# Mutating a nanobody against a DUF6883 domain protein

The target was a DUF6883 domain-containing protein from Entotheonella. Every structure and binding outcome described here was computed, and none was measured.

Target sequence: MKLPEGEKAMIPEGKLRNYCLNESHPRGRNKARVFRRALGVTADNPQLLERLIRQSAVEGDAVVLRQDAYGIYYRVELEVEGLHQRERLRTLWIIRHDEEVPRLISAFIV

Starting nanobody: EVQLVESGGGLVQAGGSLRLSCVASGIDISDDILAWYRQPPGNERDWVATIRGSRTKYADSVKGRFTVSRDNAKNTLYLQMNSLEPEDTATYYCWDVNNDIWGQGTLVTVSS

Structure prediction before any mutation:
Amino acid sequence: MKLPEGEKAMIPEGKLRNYCLNESHPRGRNKARVFRRALGVTADNPQLLERLIRQSAVEGDAVVLRQDAYGIYYRVELEVEGLHQRERLRTLWIIRHDEEVPRLISAFIV
Amino acid sequence: EVQLVESGGGLVQAGGSLRLSCVASGIDISDDILAWYRQPPGNERDWVATIRGSRTKYADSVKGRFTVSRDNAKNTLYLQMNSLEPEDTATYYCWDVNNDIWGQGTLVTVSS
Repeated sequence: MKLPEGEKAMIPEGKLRNYCLNESHPRGRNKARVFRRALGVTADNPQLLERLIRQSAVEGDAVVLRQDAYGIYYRVELEVEGLHQRERLRTLWIIRHDEEVPRLISAFIV
Repeated sequence: EVQLVESGGGLVQAGGSLRLSCVASGIDISDDILAWYRQPPGNERDWVATIRGSRTKYADSVKGRFTVSRDNAKNTLYLQMNSLEPEDTATYYCWDVNNDIWGQGTLVTVSS
């Protein structure tokens, strides 16, 4: 299925530069290194990753994972062309119960 | 190797208490959204509690009896379960939402 309201997906301020692409981040640095090696994307040129995340929100294969009092959690996967091979982008989203649009939790190559 | 490992389950009489632990290895879970779920025998996995930053939320059935917490220094998520009832019998799982990984579960059996 497709992520509900994916065309209106929200990427929280700083998520890409400060986490997904931050090779100095204590928890995200390995994922950020994979983005650089697999796609050539770093915090200095985040536009390709933003485009791919938005593409995943619209076109990717979505699965409902779980729900709780915060909202409904989705996993989305999209195959993308990397520098050397095809890669699989996984994005994780929440639609909060009091909101209608998906909000990005995390993104990484699997 | 990235994994979550639950422990602390066992057999307990109604009214008793248990503390479950979920220890992460291969990843740092300090700022992740973390949750406890449980699967009663023959049923689907049900939400129990979620911790996000310092904020916690609980399913109505456990509110006031269970407390979720984390110890970032030990890379560990906890579930303190008090006033246990037979209906709390289930396999308890921890979930790291940000990485979409689950533990293998720990069995809690509450006898009347």

Residues are numbered sequentially along each chain, not by an antibody numbering scheme.

In the starting model, the binder's CDR1 lay against target Arg27, and CDR2 against target Asp68, Ala69 and Tyr70. CDR3 covered strand residues, including target Leu65, Tyr73, Arg75 and Ile105. The framework joined in, with binder Tyr37 and Trp102 resting on target Arg66.

All mutations were in the binder. Each variant was built on, and compared with, the best design so far, called the incumbent.

## p.Asp28Glu/p.Arg55Tyr

Binder Asp28 rested on target Arg27, and the backbone of binder Arg55 hydrogen-bonded to target Tyr70. The pair gave a worse predicted binder. Glu28 kept its contact, but Tyr55 only grazed the target tyrosine, so the lost hydrogen bond may have contributed.

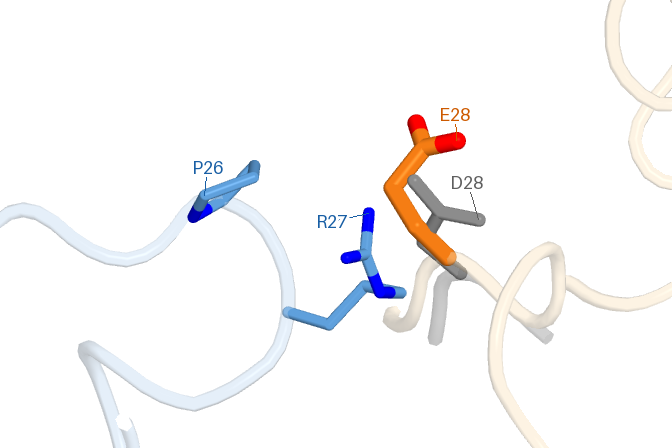
Close-up of p.Asp28Glu beside target Pro26 and Arg27, with the old side chain gray, the new one orange and target residues blue. Throughout, dashed lines are the polar contacts of just the one model drawn; only those that persist from model to model count as bonds in the text.

## p.Asp28Trp/p.Asp100Tyr

This variant replaced binder Asp28, on target Arg27, and binder Asp100, which touched target Leu65 and formed a salt bridge with target Arg75. According to the model, binding decreased sharply. No reliable pose emerged. Bulky, neutral rings probably suited these basic surroundings poorly, though either could have been responsible.

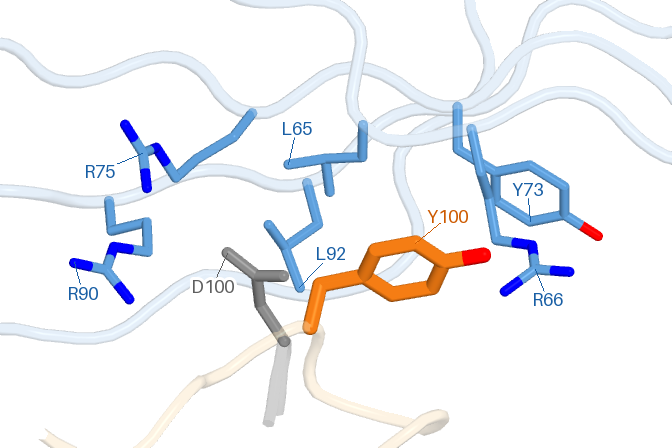
Close-up of p.Asp100Tyr with target Leu65, Arg66, Tyr73, Arg75, Arg90 and Leu92.

## p.Arg52Ser/p.Ser54Asp

Binder Arg52 lay on target Tyr70, close to the like charge of target Arg96, while binder Ser54 had no steady contact. With both mutations in place, predicted binding was stronger, and this variant became the incumbent. Ser52 still met the tyrosine, and Asp54 stayed free. Relief of charge repulsion was a plausible cause, although neither mutation was tested alone.

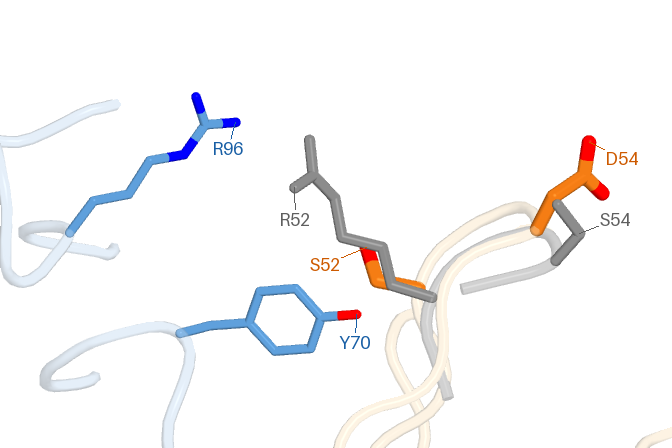
Close-up of p.Arg52Ser/p.Ser54Asp with target Tyr70 and Arg96.

## p.Ser30Tyr

In the incumbent, binder Ser30 touched target Arg27. Once it became tyrosine, the binder was expected to grip far more loosely. Tyr30 found no lasting partner, and neighbouring Asp31 lost its salt bridge to that arginine. The larger side chain may have disturbed how CDR1 sat.

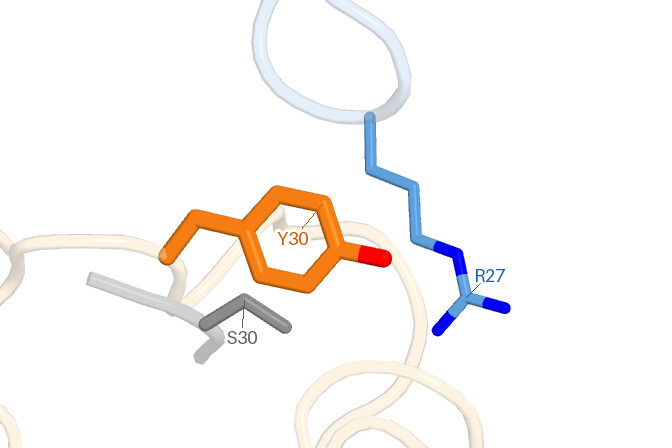
Close-up of p.Ser30Tyr beside target Arg27.

## p.Asp32Thr

Binder Asp32 had no consistent contact with the target. Under this variant, the modelled interaction was strongly disfavoured. The binder could not be placed with confidence. The contacts did not explain this; perhaps the aspartate supported the loop's shape.

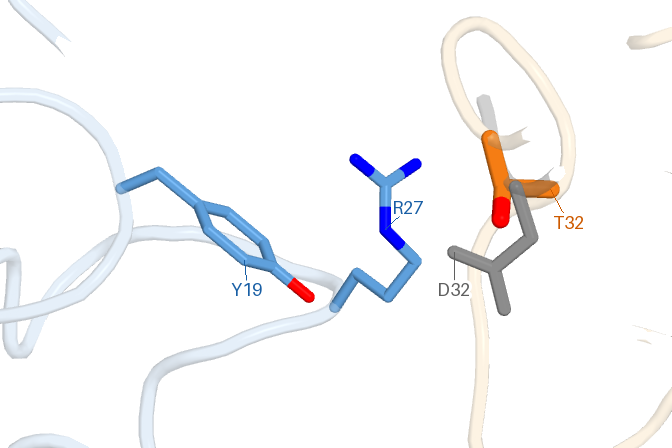
Close-up of p.Asp32Thr with target Tyr19 and Arg27.

## p.Asp28Ala/p.Lys57Arg

Binder Asp28 lay against target Arg27, and binder Lys57 against target Ala69 and Tyr70. Per the model, the pair probably impaired recognition severely. Both new residues kept those contacts, but binder Ile33 left target Ile105. That loss, or removing an acid near the arginine, might have mattered.

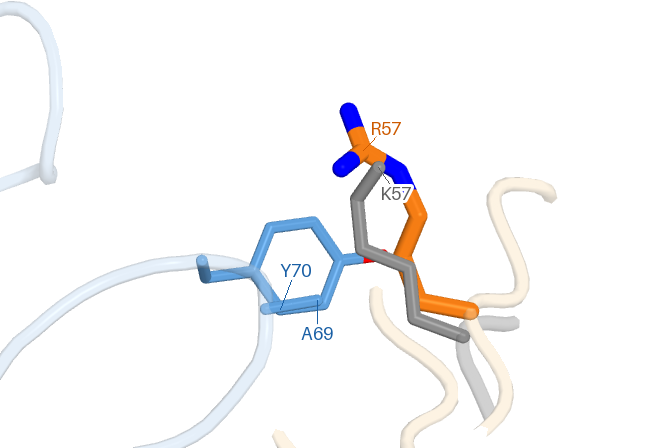
Close-up of p.Lys57Arg with target Ala69 and Tyr70.

## p.Asp31Asn/p.Ile33Phe

Binder Asp31 formed a salt bridge with target Arg27, and binder Ile33 sat against target Ile105. The result was a far worse predicted binder, with no dependable pose. Asparagine removed a charge and phenylalanine may have crowded a hydrophobic contact, but their effects could not be separated.

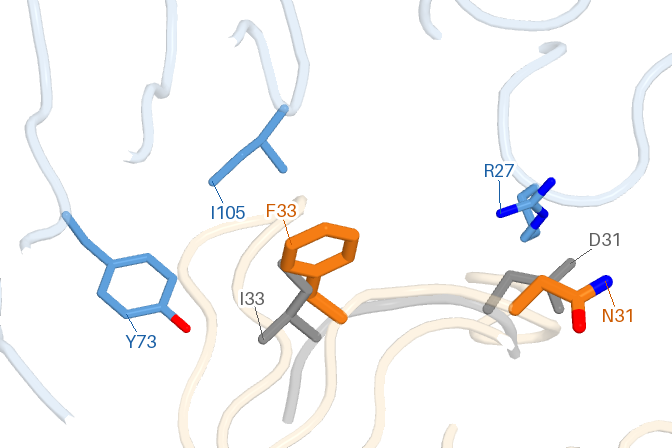
Close-up of p.Asp31Asn/p.Ile33Phe with target Arg27, Tyr73 and Ile105.

## p.Val97Leu

Val97, in the binder's CDR3, rested on target Tyr73. According to the model, leucine greatly decreased binding, leaving the pose uncertain. Both residues are hydrophobic, which suggested that the site needed valine's compact, β-branched shape.

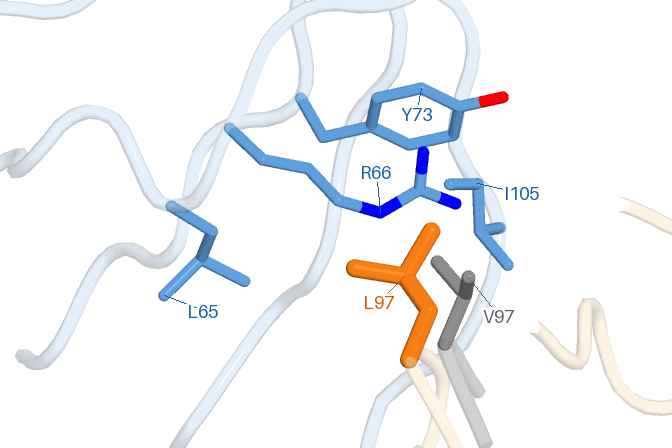
Close-up of p.Val97Leu with target Leu65, Arg66, Tyr73 and Ile105.

## p.Asn99Pro

Binder Asn99 hydrogen-bonded to target Lys31. With proline in place, predicted binding was much weaker, and no convincing complex formed. Proline lacks a polar side chain and restricts the backbone, so it may have both broken the bond and distorted CDR3.

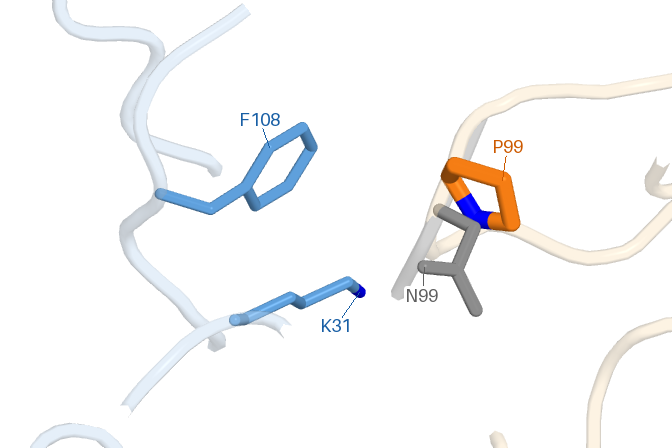
Close-up of p.Asn99Pro with target Lys31 and Phe108.

## p.Asp100Glu

Binder Asp100 touched target Leu65 and paired with target Arg75. Once it became glutamate, the binder was expected to grip more tightly, and this variant became the incumbent. Glu100 formed salt bridges with target Arg75 and Arg90 and added contact with target Leu92. The extra methylene probably helped the same charge reach both arginines.

The binder's CDR1 contacts shifted too: Asp28 gained a hydrogen bond to target His25, and Asp31 left target Arg27 for Tyr19. The Asp31 salt bridge thus appeared dispensable.

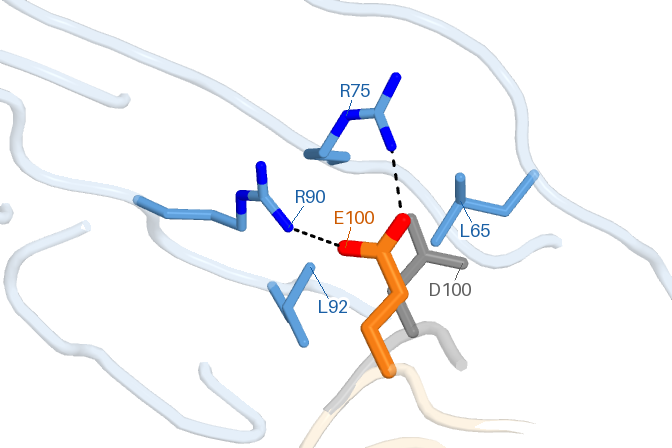
Close-up of p.Asp100Glu with target Leu65, Arg75, Arg90 and Leu92.

## p.Gly26Arg/p.Ser30Ile

Binder Gly26 brushed target Arg27 and Asn30, while binder Ser30 now had no steady contact. Under this variant, the modelled interaction was disfavoured. Neither new residue gained a firm contact, and binder Asp31 lost target Tyr19. Added bulk in CDR1, or positive charge near the target arginine, may have been the cost.

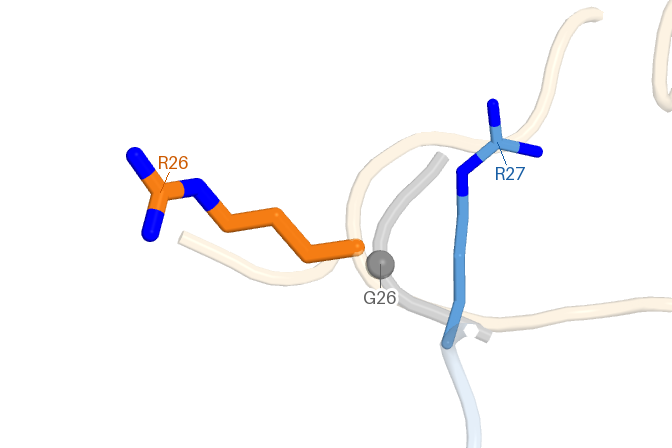
Close-up of p.Gly26Arg beside target Arg27.

## p.Ile33Val/p.Arg55Lys

Binder Ile33 lay against target Tyr73 and Ile105, and binder Arg55 against target Tyr70, with a backbone hydrogen bond. Per the model, the pair probably impaired recognition badly. Lys55 preserved its contacts, whereas Val33 lost the isoleucine and only skimmed Tyr73. This pointed to the shorter valine, without isolating it.

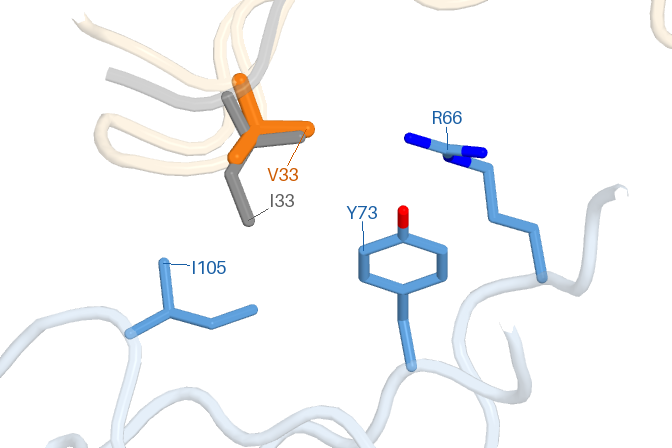
Close-up of p.Ile33Val with target Arg66, Tyr73 and Ile105.

## p.Asp28Pro

Binder Asp28 hydrogen-bonded to target His25 and, backbone to backbone, to target Arg27. Proline gave a worse predicted binder. It touched both residues but made neither bond, and binder Asn75 lost contact with the arginine. Touch alone apparently could not replace the polar interactions.

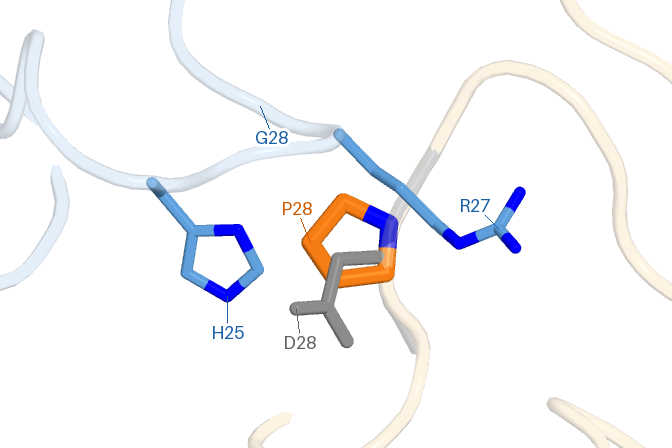
Close-up of p.Asp28Pro with target His25, Arg27 and Gly28.

## p.Trp95Gln

Binder Trp95 covered target Leu65 and Arg66. According to the model, glutamine decreased binding greatly. Gln95 scarcely reached the arginine, binder Val97 lost target Ile105, and binder Asp28 lost its bond to target His25. The broad ring probably anchored the surrounding interface.

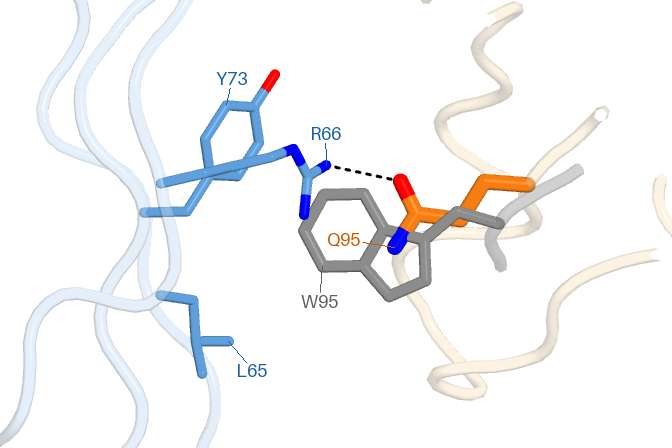
Close-up of p.Trp95Gln with target Leu65, Arg66 and Tyr73.

## p.Ser52Asp/p.Thr56Ile

Binder Ser52 touched target Tyr70, to which the backbone of binder Thr56 hydrogen-bonded. With both mutations in place, predicted binding was stronger, making this the incumbent. Asp52 hydrogen-bonded to the tyrosine and formed a salt bridge with target Arg96, while Ile56 had no steady contact. An acid where arginine once faced a like charge was the likelier explanation, though Ile56 could have helped indirectly.

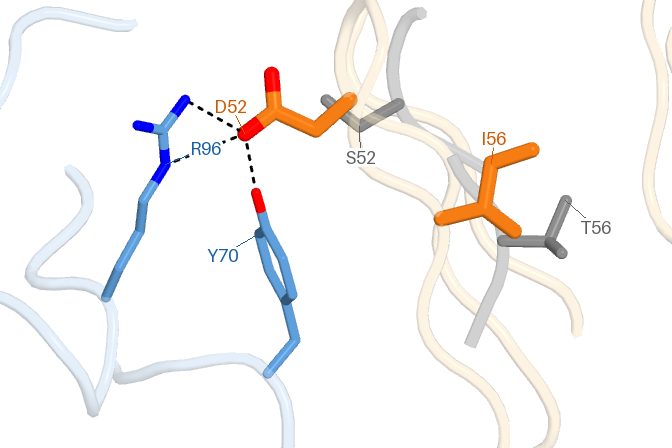
Close-up of p.Ser52Asp/p.Thr56Ile with target Tyr70 and Arg96.

## p.Thr50Arg

Binder Thr50 sat against target Tyr70. Once it became arginine, the binder was expected to grip far more loosely, and no trustworthy pose was found. The long, charged side chain probably did not fit.

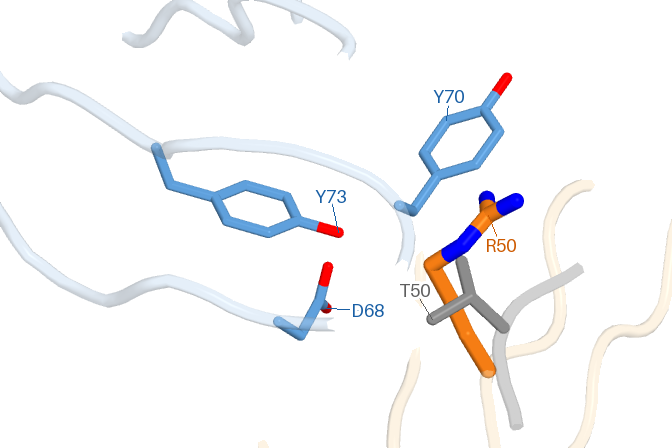
Close-up of p.Thr50Arg with target Asp68, Tyr70 and Tyr73.

## p.Ile27Ser/p.Asn98Asp

Binder Ile27 grazed target Arg27. Binder Asn98 lay against target Tyr19 and Ile105, hydrogen-bonding to the former, the latter's backbone and target Ser106. Under this variant, the modelled interaction was disfavoured. Asp98 lost the bond to the Ile105 backbone and the packing against Tyr19, plausibly because aspartate lacks the amide's hydrogen-bond donor. Ser27 still only grazed the target, but could have contributed.

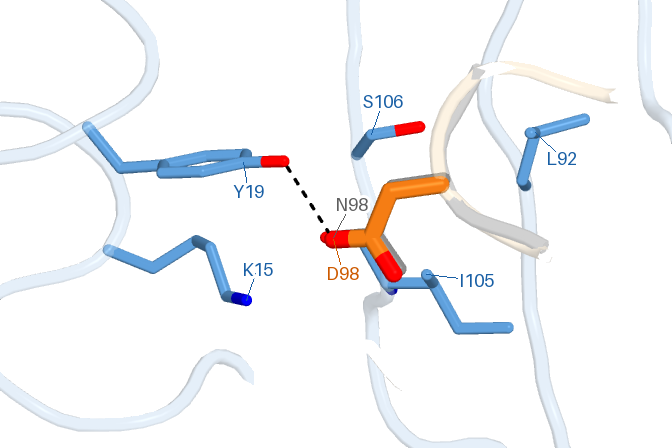
Close-up of p.Asn98Asp with target Lys15, Tyr19, Leu92, Ile105 and Ser106.

## p.Asp52Ser/p.Arg55Asp

Both binder residues touched target Tyr70. Asp52 also paired with target Arg96, while Arg55 lay near that arginine and formed salt bridges with target Asp98 and Glu99. Per the model, the mutations probably impaired recognition. Asp55 hydrogen-bonded to the tyrosine, but these salt bridges all vanished, a loss that likely outweighed removing the like-charge pairing.

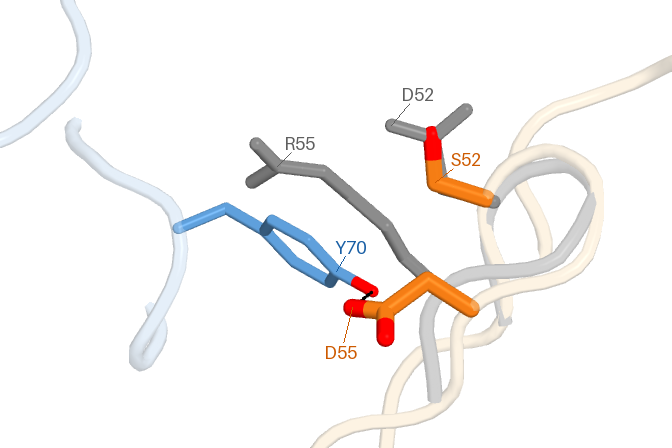
Close-up of p.Asp52Ser/p.Arg55Asp beside target Tyr70, with the old binder laid onto the new pose.

## The final design

The best design carried p.Arg52Asp/p.Ser54Asp/p.Thr56Ile/p.Asp100Glu relative to the start. It was predicted to bind far better, with a confidently modelled interface.

Final nanobody: EVQLVESGGGLVQAGGSLRLSCVASGIDISDDILAWYRQPPGNERDWVATIDGDRIKYADSVKGRFTVSRDNAKNTLYLQMNSLEPEDTATYYCWDVNNEIWGQGTLVTVSS

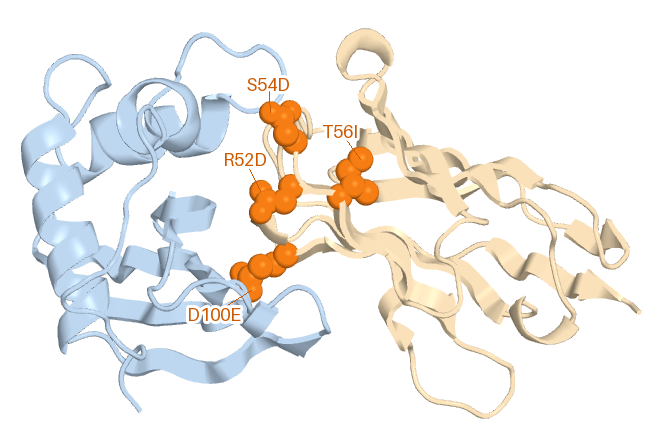
The whole final complex, with the target pale blue, the binder pale orange and side chains that differ from the start as orange spheres.

## What this target wants

The predictions favoured acids placed within reach of the target's arginines: binder Glu100 between Arg75 and Arg90, Asp52 at Arg96, and Asp28 at Arg27 and His25. Binder Arg55 complemented the target's acidic Asp98 and Glu99. Support for positions 52 and 55 came only from paired mutations.

They also favoured closely fitted hydrophobic side chains over target Arg66, Tyr73 and Ile105: a broad aromatic at binder position 95, valine at 97 and probably isoleucine at 33. Amides suited binder positions 98 and 99, bonding to target Tyr19, the Ile105 backbone and Lys31. Binder framework residues Tyr37, Trp47 and Trp102 completed the contact with target Arg66, Asp68 and Ala69.

The changes to avoid, on these predictions, were added bulk at binder positions 30 and 50, proline at 28 or 99, threonine in place of Asp32, and probably positive charge at 52.